# Design review of a minibinder for a DUSAM domain-containing protein

The target, a DUSAM domain-containing protein from Cystobacterineae: MPGDWDRVRELGNQLPEDAELPVTDELRELLLRVAPDVALTAVEASEALSSPVSAAAFLREVHRRIRDGSRRLSRALVESYKLKQAGDLAAARQVLSRIADVEVVPLYREQVQIALDHVDAPEEETGH

The starting binder, 63 residues long: GLTFEERKAQMLRKLEEVKAHPERKIRAALGGEEAARDVQILYGAMRFIAEEVIEILREEARQ

Predicted structure:
């Protein structure tokens, strides 16, 4: 079943740059639920929901934090894997540590920490 | 050394591993009901990540 982040992705992908976003009860509930997912506050969400212009800006910021976070994480995971395959474990850790230093999205912080914990695991497929 | 197709397959396997953990938790917890919100968020994050990995692979193929 699609979740709140899937709804953010759909809305964010469809929302033209200058468009407003009508503040329906469904949008209000969505933005209030997803604000903490991306380290934004309920106060910020409530203030944004006071108008269609600010609601659109808030949705774009939520979408941006999720998309930019996924972009950073994906690139770091690929690069860390390549460095690990080359035998440079210190560089592999450093690539991931840089994401941990700047990422605010709790889910992505958790994923980076999991990846850091596994840098020392054997490079070959350990689960196979 | 990896070809484009090998890199794509490798990255998709890593994404499937991340996806498989939430799916197992959903099936165990719900028995066919709606997934817990935390697990649904993980699925959403995986779809964002899949889009970015595909784009990375496409850019590498153009070079």

The site on the target was mostly helical. It combined a stretch near the N-terminus (D4, W5, D6, R9), the charged residues R33 and D37, a long face running from I66 to Q85, and a patch from L107 to H118.

All structures and effects on binding described here were computed, not measured. Each mutant was compared with the working design, meaning the best one up to that point. At first this was the starting binder, which could not be placed on the target with confidence.

1. I49N, in the binder's second helix, was predicted to make binding deteriorate. The edit exchanged a branched hydrophobic side chain for a polar amide. Neither version had a reliable pose, so no contact could explain the decline, and I49 stayed.

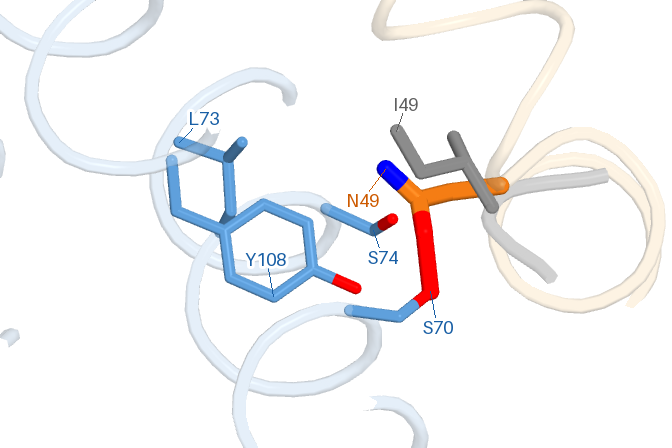
I49N, with the old side chain in gray, the new one in orange, and target residues S70, L73, S74 and Y108 in blue. The close-ups each come from a single predicted structure, whose polar contacts are dashed; the description keeps to bonds found in a majority of the models.

2. For R37N, also in the second helix, the model expected binding to fall. The binder gave up a long, positively charged side chain, but its placement was uncertain both before and after, which left the cause open. The edit was dropped.

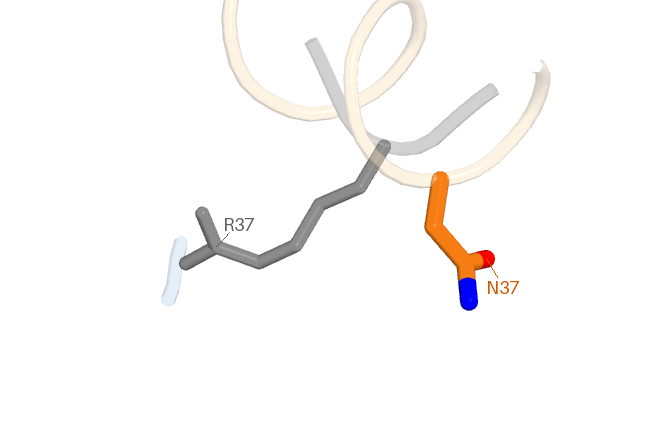
R37N, with the old binder laid onto the new pose and no target residue close enough to draw.

3. E60K likely made a poorer binder than the working design. It reversed a charge near the end of the second helix. There was again no dependable pose from which to read a reason, and E60 was retained.

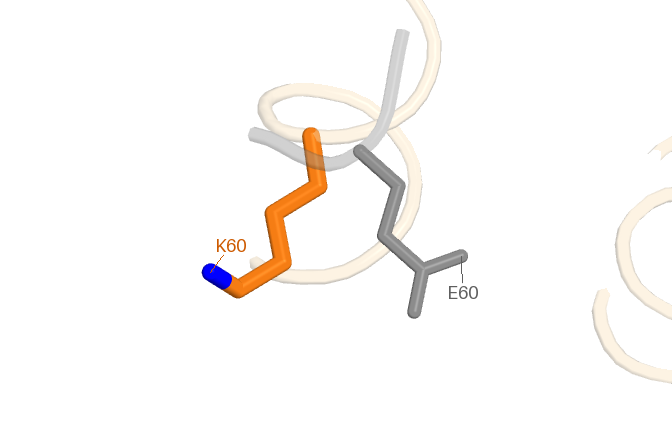
E60K, with the old binder overlaid on the new pose and no target residue within drawing range.

4. Predicted binding after E52D was far stronger. The binder now had a well-defined pose, in which D52, on the second helix, hydrogen-bonded to target S70 and rested against target R71. Aspartate carries the same charge as glutamate but is one methylene shorter, so the gain probably came from a better fit of the carboxylate to the target helix. E52D was carried forward.

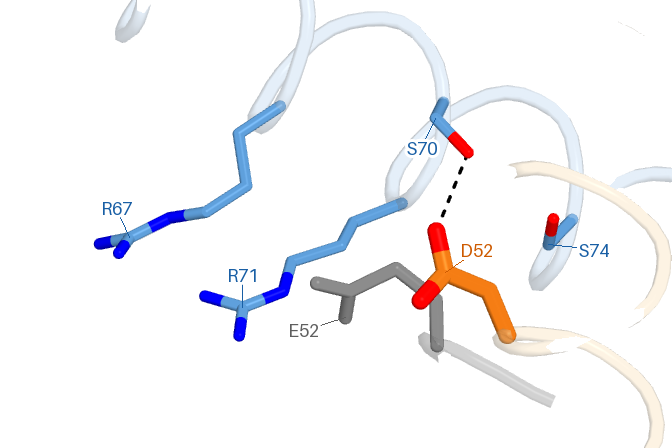
E52D beside target residues R67, S70, R71 and S74.

5. The takeaway for R37F was that modelled binding deteriorated sharply. Binder R37 had formed salt bridges with target D4 and D37, despite lying near the like charge of target R33. With phenylalanine there, the binder could no longer be placed reliably. Together with R37N, this suggested that the acidic pair favored a positive partner, which neither an amide nor an aromatic ring supplied. R37 stayed.

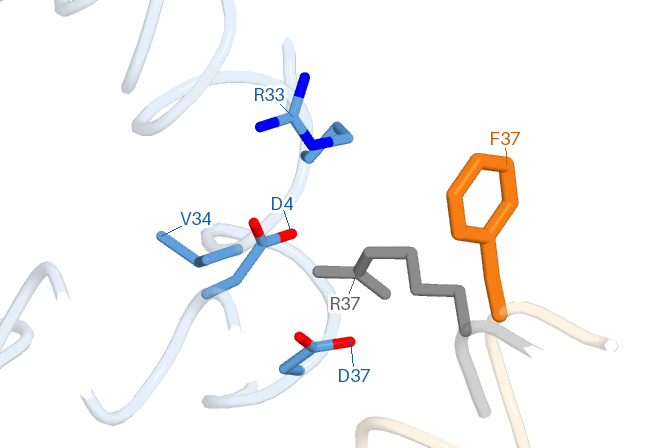
R37F with target residues D4, R33, V34 and D37.

6. For E51Y, binding was expected to fall. E51, on the binder's second helix, had made a salt bridge with target R9, whereas tyrosine found no lasting contact. The pose shifted, binder F48 came away from target W5 and D6, and binder R7 lost its salt bridge with target E123. The glutamate may have helped hold the helix in position, and it was kept.

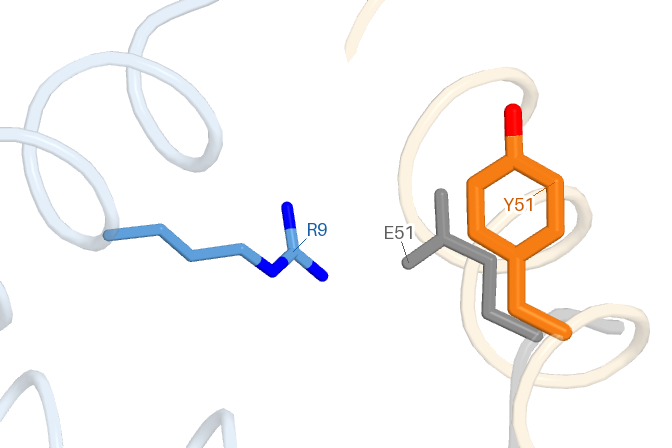
E51Y with target residue R9.

7. R47S likely gave a much poorer binder than the working design. R47, on the second helix, had formed a salt bridge with target D6, and the serine mutant had no trustworthy pose. Serine offers neither the charge nor the reach of arginine, a plausible reason for the drop. The edit was discarded.

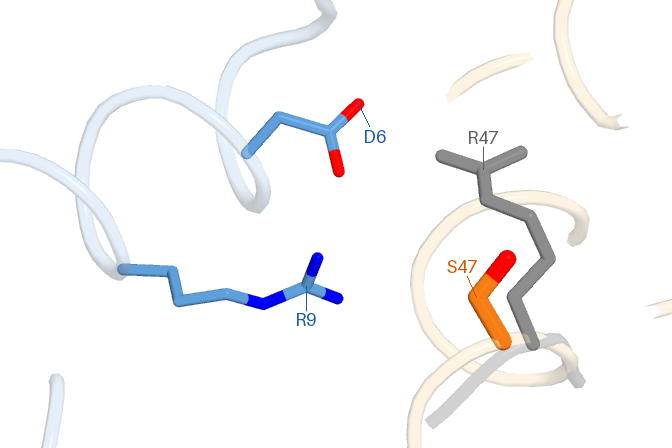
R47S with target residues D6 and R9.

8. Computed binding after E23D was weaker. E23, on the binder's first helix, had hydrogen-bonded to the backbone of target M1, which the shorter aspartate only grazed. The bridge between binder R7 and target E123 also disappeared. Insufficient reach may have been the cause, and E23 remained.

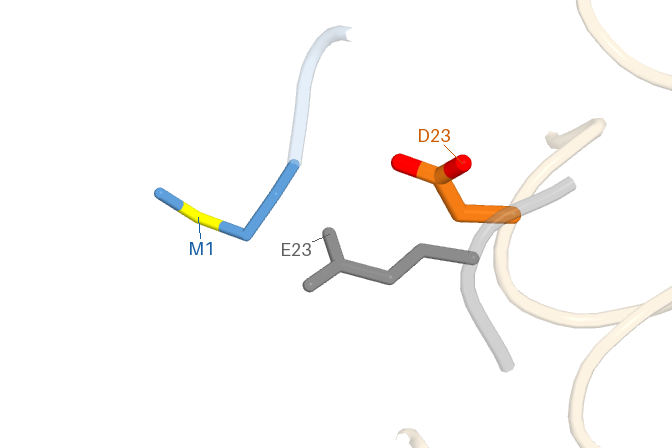
E23D with target residue M1, the old binder laid onto the new pose.

9. The prediction for G44S was that binding improved greatly. Glycine, in the middle of the second helix, had only brushed target D6, while serine hydrogen-bonded to it. That bond was a likely contributor, and replacing a flexible glycine may also have steadied the helix. The gain came even though binder R47 moved near the positive target R9 and binder R7 lost its bridge to target E123, so that bridge appeared dispensable. G44S joined E52D in the working design.

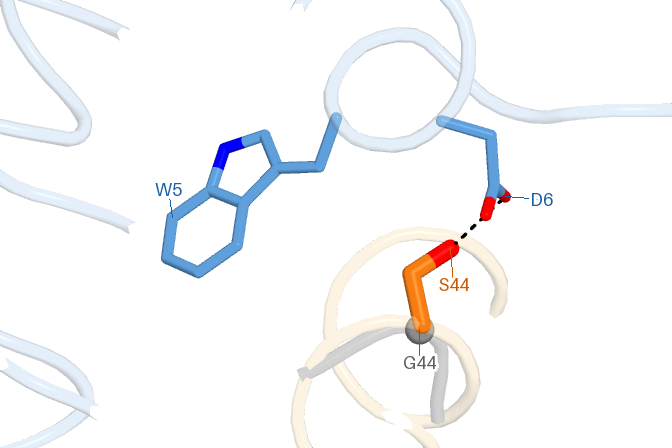
G44S with target residues W5 and D6.

10. For T3F, the model expected binding to hold. Position 3 lay in a loop at the binder's N-terminus, where neither threonine nor phenylalanine touched the target consistently. The added ring apparently had nothing to engage, and the edit was not adopted.

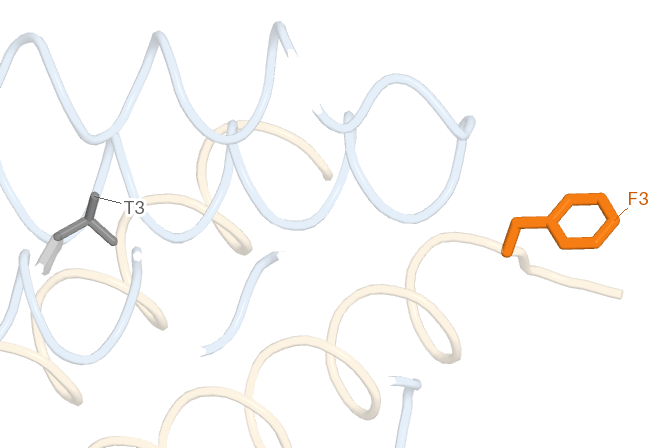
T3F, with the old binder superimposed on the new pose and no target residue near enough to show.

11. T3K was likely on par with the working design. The pose moved, but lysine also made no persistent contact with the target. Small polar, aromatic and positive side chains had all fared alike here, consistent with a position outside the interface. T3 stayed.

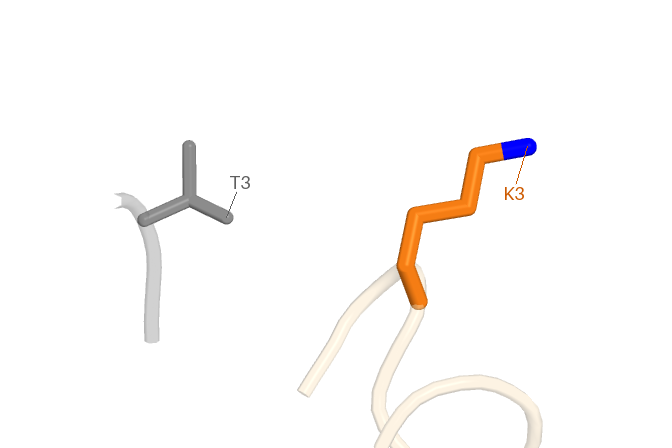
T3K, with the old binder laid onto the new pose and no target residue in drawing range.

12. Predicted binding after D52L was far weaker. Leucine lay against target S70, R71 and S74 but could not reproduce aspartate's hydrogen bond to S70. The pose shifted, and binder F48 lost its packing against target W5 and D6. Since glutamate had also done much worse, the position seemed to need short reach and a polar group together. D52 was retained.

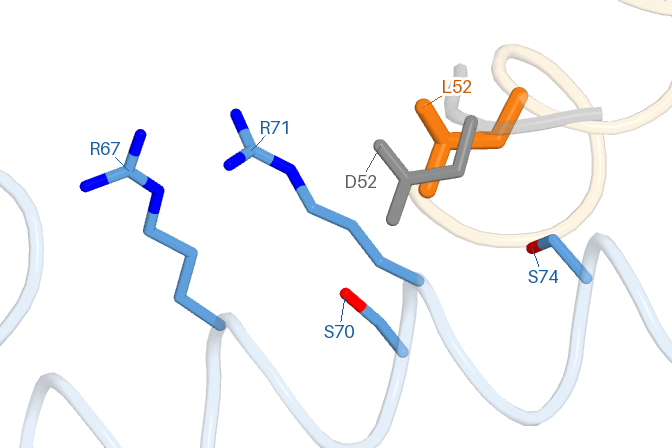
D52L with target residues R67, S70, R71 and S74.

13. The takeaway for F4W was that modelled binding held steady. F4, at the start of the first helix, had no stable contact, while tryptophan reached target Y81 and K82. Binder R7 also settled against target Y81 and Q85, hydrogen-bonding to the latter. The contacts did not explain why these additions brought no benefit, and the edit was left out.

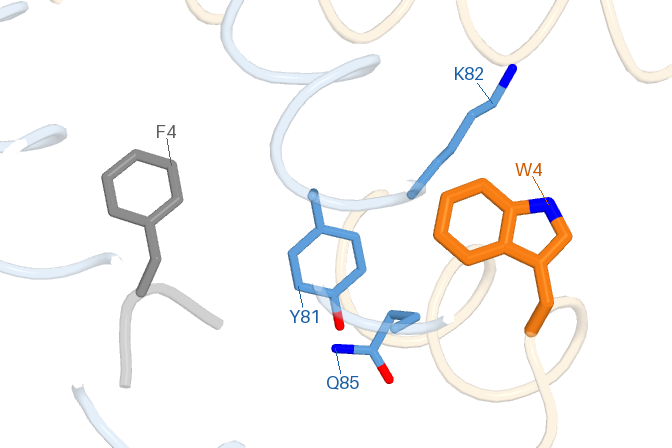
F4W with target residues Y81, K82 and Q85, the old binder overlaid on the new pose.

14. For F48E, binding was expected to hold. F48, on the second helix, had nestled among target W5, D6, R9 and I66. Glutamate instead touched target R9 and S70 and formed salt bridges with R9 and R67. Binder S44 switched its hydrogen bonding from target D6 to R9, binder E51 lost its bridge to R9, and binder D52 traded contact with target R71 for a bridge to R67. The new polar contacts perhaps offset the lost aromatic packing. F48 stayed.

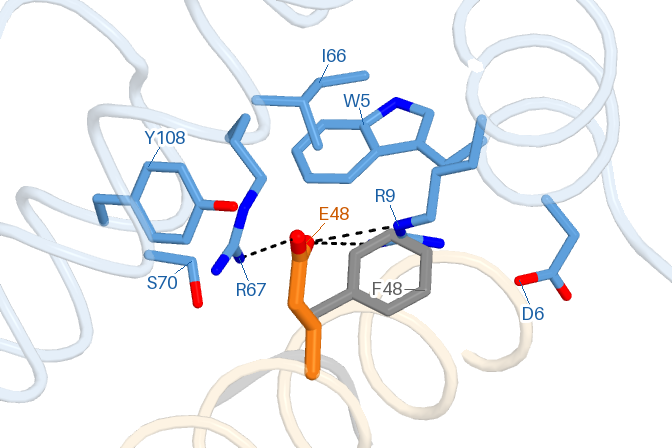
F48E among target residues W5, D6, R9, I66, R67, S70 and Y108.

15. F48M likely bound about as well as the working design. Methionine preserved contact with target W5, R9 and I66 and also lay against R67 and S70. Binder D52 again exchanged target R71 for a bridge to R67, and binder E51 lost its bridge to target R9. An aromatic ring seemed unnecessary at position 48, but the edit offered no advantage and was not kept.

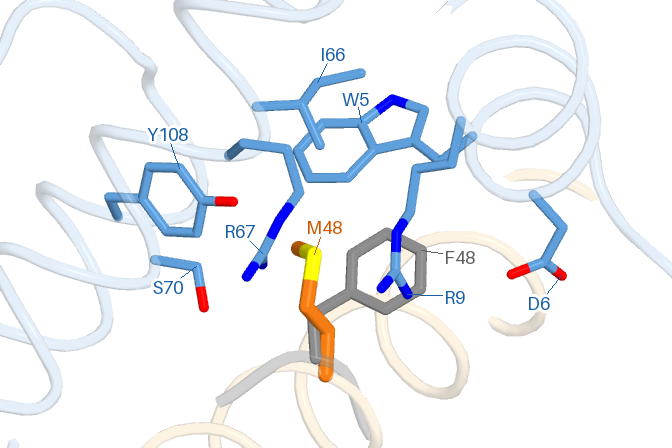
F48M among target residues W5, D6, R9, I66, R67, S70 and Y108.

16. Computed binding after P22R was far stronger. Proline, in the first helix, had made no sustained contact. Arginine stretched along target L107, E110 and I114, formed a salt bridge with E110, and hydrogen-bonded to Q111 and the backbone of L107. Along the same binder helix, Q10 gained packing against target Y81, and M11 against target L77 and V78. Arginine's long stem and charged tip probably anchored this helix, though removing proline may also have helped. P22R was carried forward.

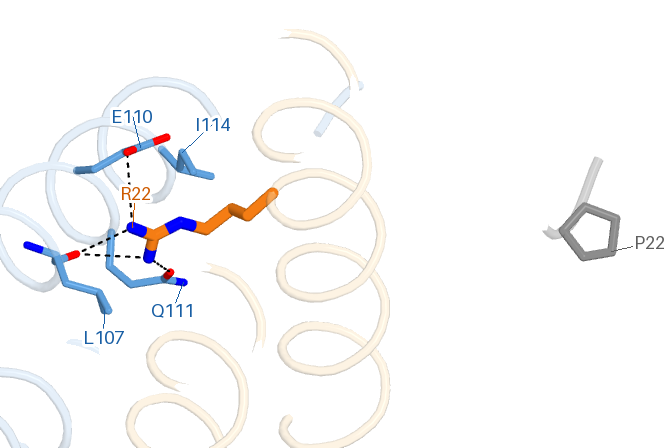
P22R with target residues L107, E110, Q111 and I114, the old binder laid onto the new pose.

17. The prediction for R22G was that binding deteriorated severely. Glycine kept none of arginine's contacts around target E110. Binder M11 also separated from target L77 and V78, and binder V18 from target I114. With both proline and glycine faring poorly, the arginine side chain looked like the source of the earlier gain, although both of those residues can also disturb a helix. R22 was retained.

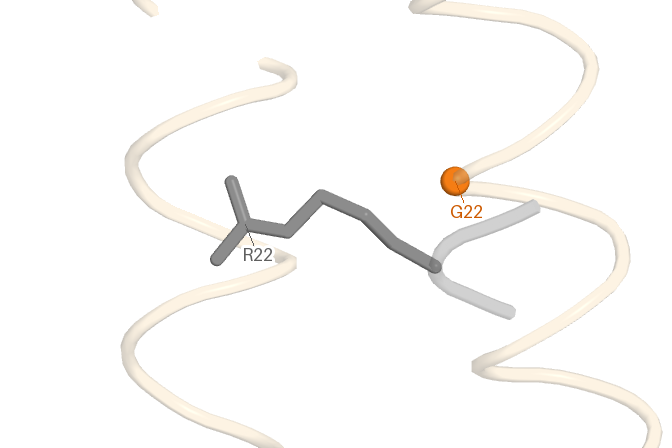
R22G, with the old binder overlaid on the new pose and no target residue close enough to draw.

The best design overall carried E52D, G44S and P22R. It had a confidently modelled interface and was predicted to bind far better than the starting binder.

Its sequence: GLTFEERKAQMLRKLEEVKAHRERKIRAALGGEEAARDVQILYSAMRFIAEDVIEILREEARQ

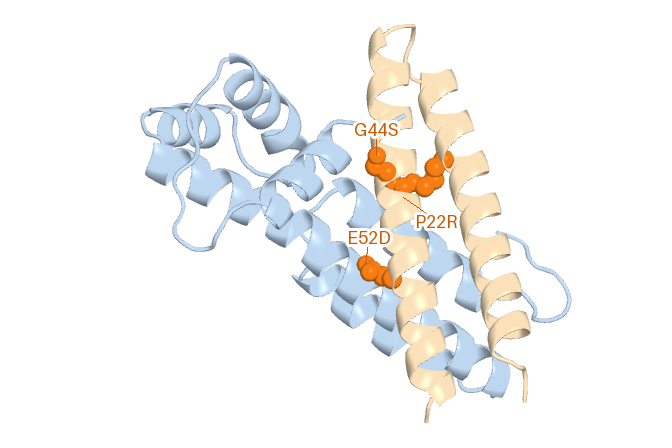
The final complex, with the target in pale blue, the binder in pale orange, and the side chains changed by P22R, G44S and E52D as orange spheres.

The predictions favored a binder that engaged this target with both helices, using polar side chains of suitable length and charge. The preferred residues were arginine at 22 for the patch around target E110, arginine at 37 for target D4 and D37, serine at 44 and arginine at 47 for target D6, and a short aspartate at 52 for target S70. Glutamate was preferred to the alternatives tried at 51 and 60, where it paired with target R9 and K82 respectively, and also at 23.

Hydrophobic packing accompanied these anchors. Binder I49 lay against target L73 and Y108 and was favored over asparagine. Binder M11, V53, I56 and L57 gathered around target V78, though none of them was varied. Position 48 accepted phenylalanine, methionine or glutamate, and edits at 3 and 4 made little difference. The predictions argued against removing any of the three anchoring arginines, placing glutamate or leucine at 52, leaving glycine at 44, shortening the side chain at 23, or giving up the negative charge at 51 or 60.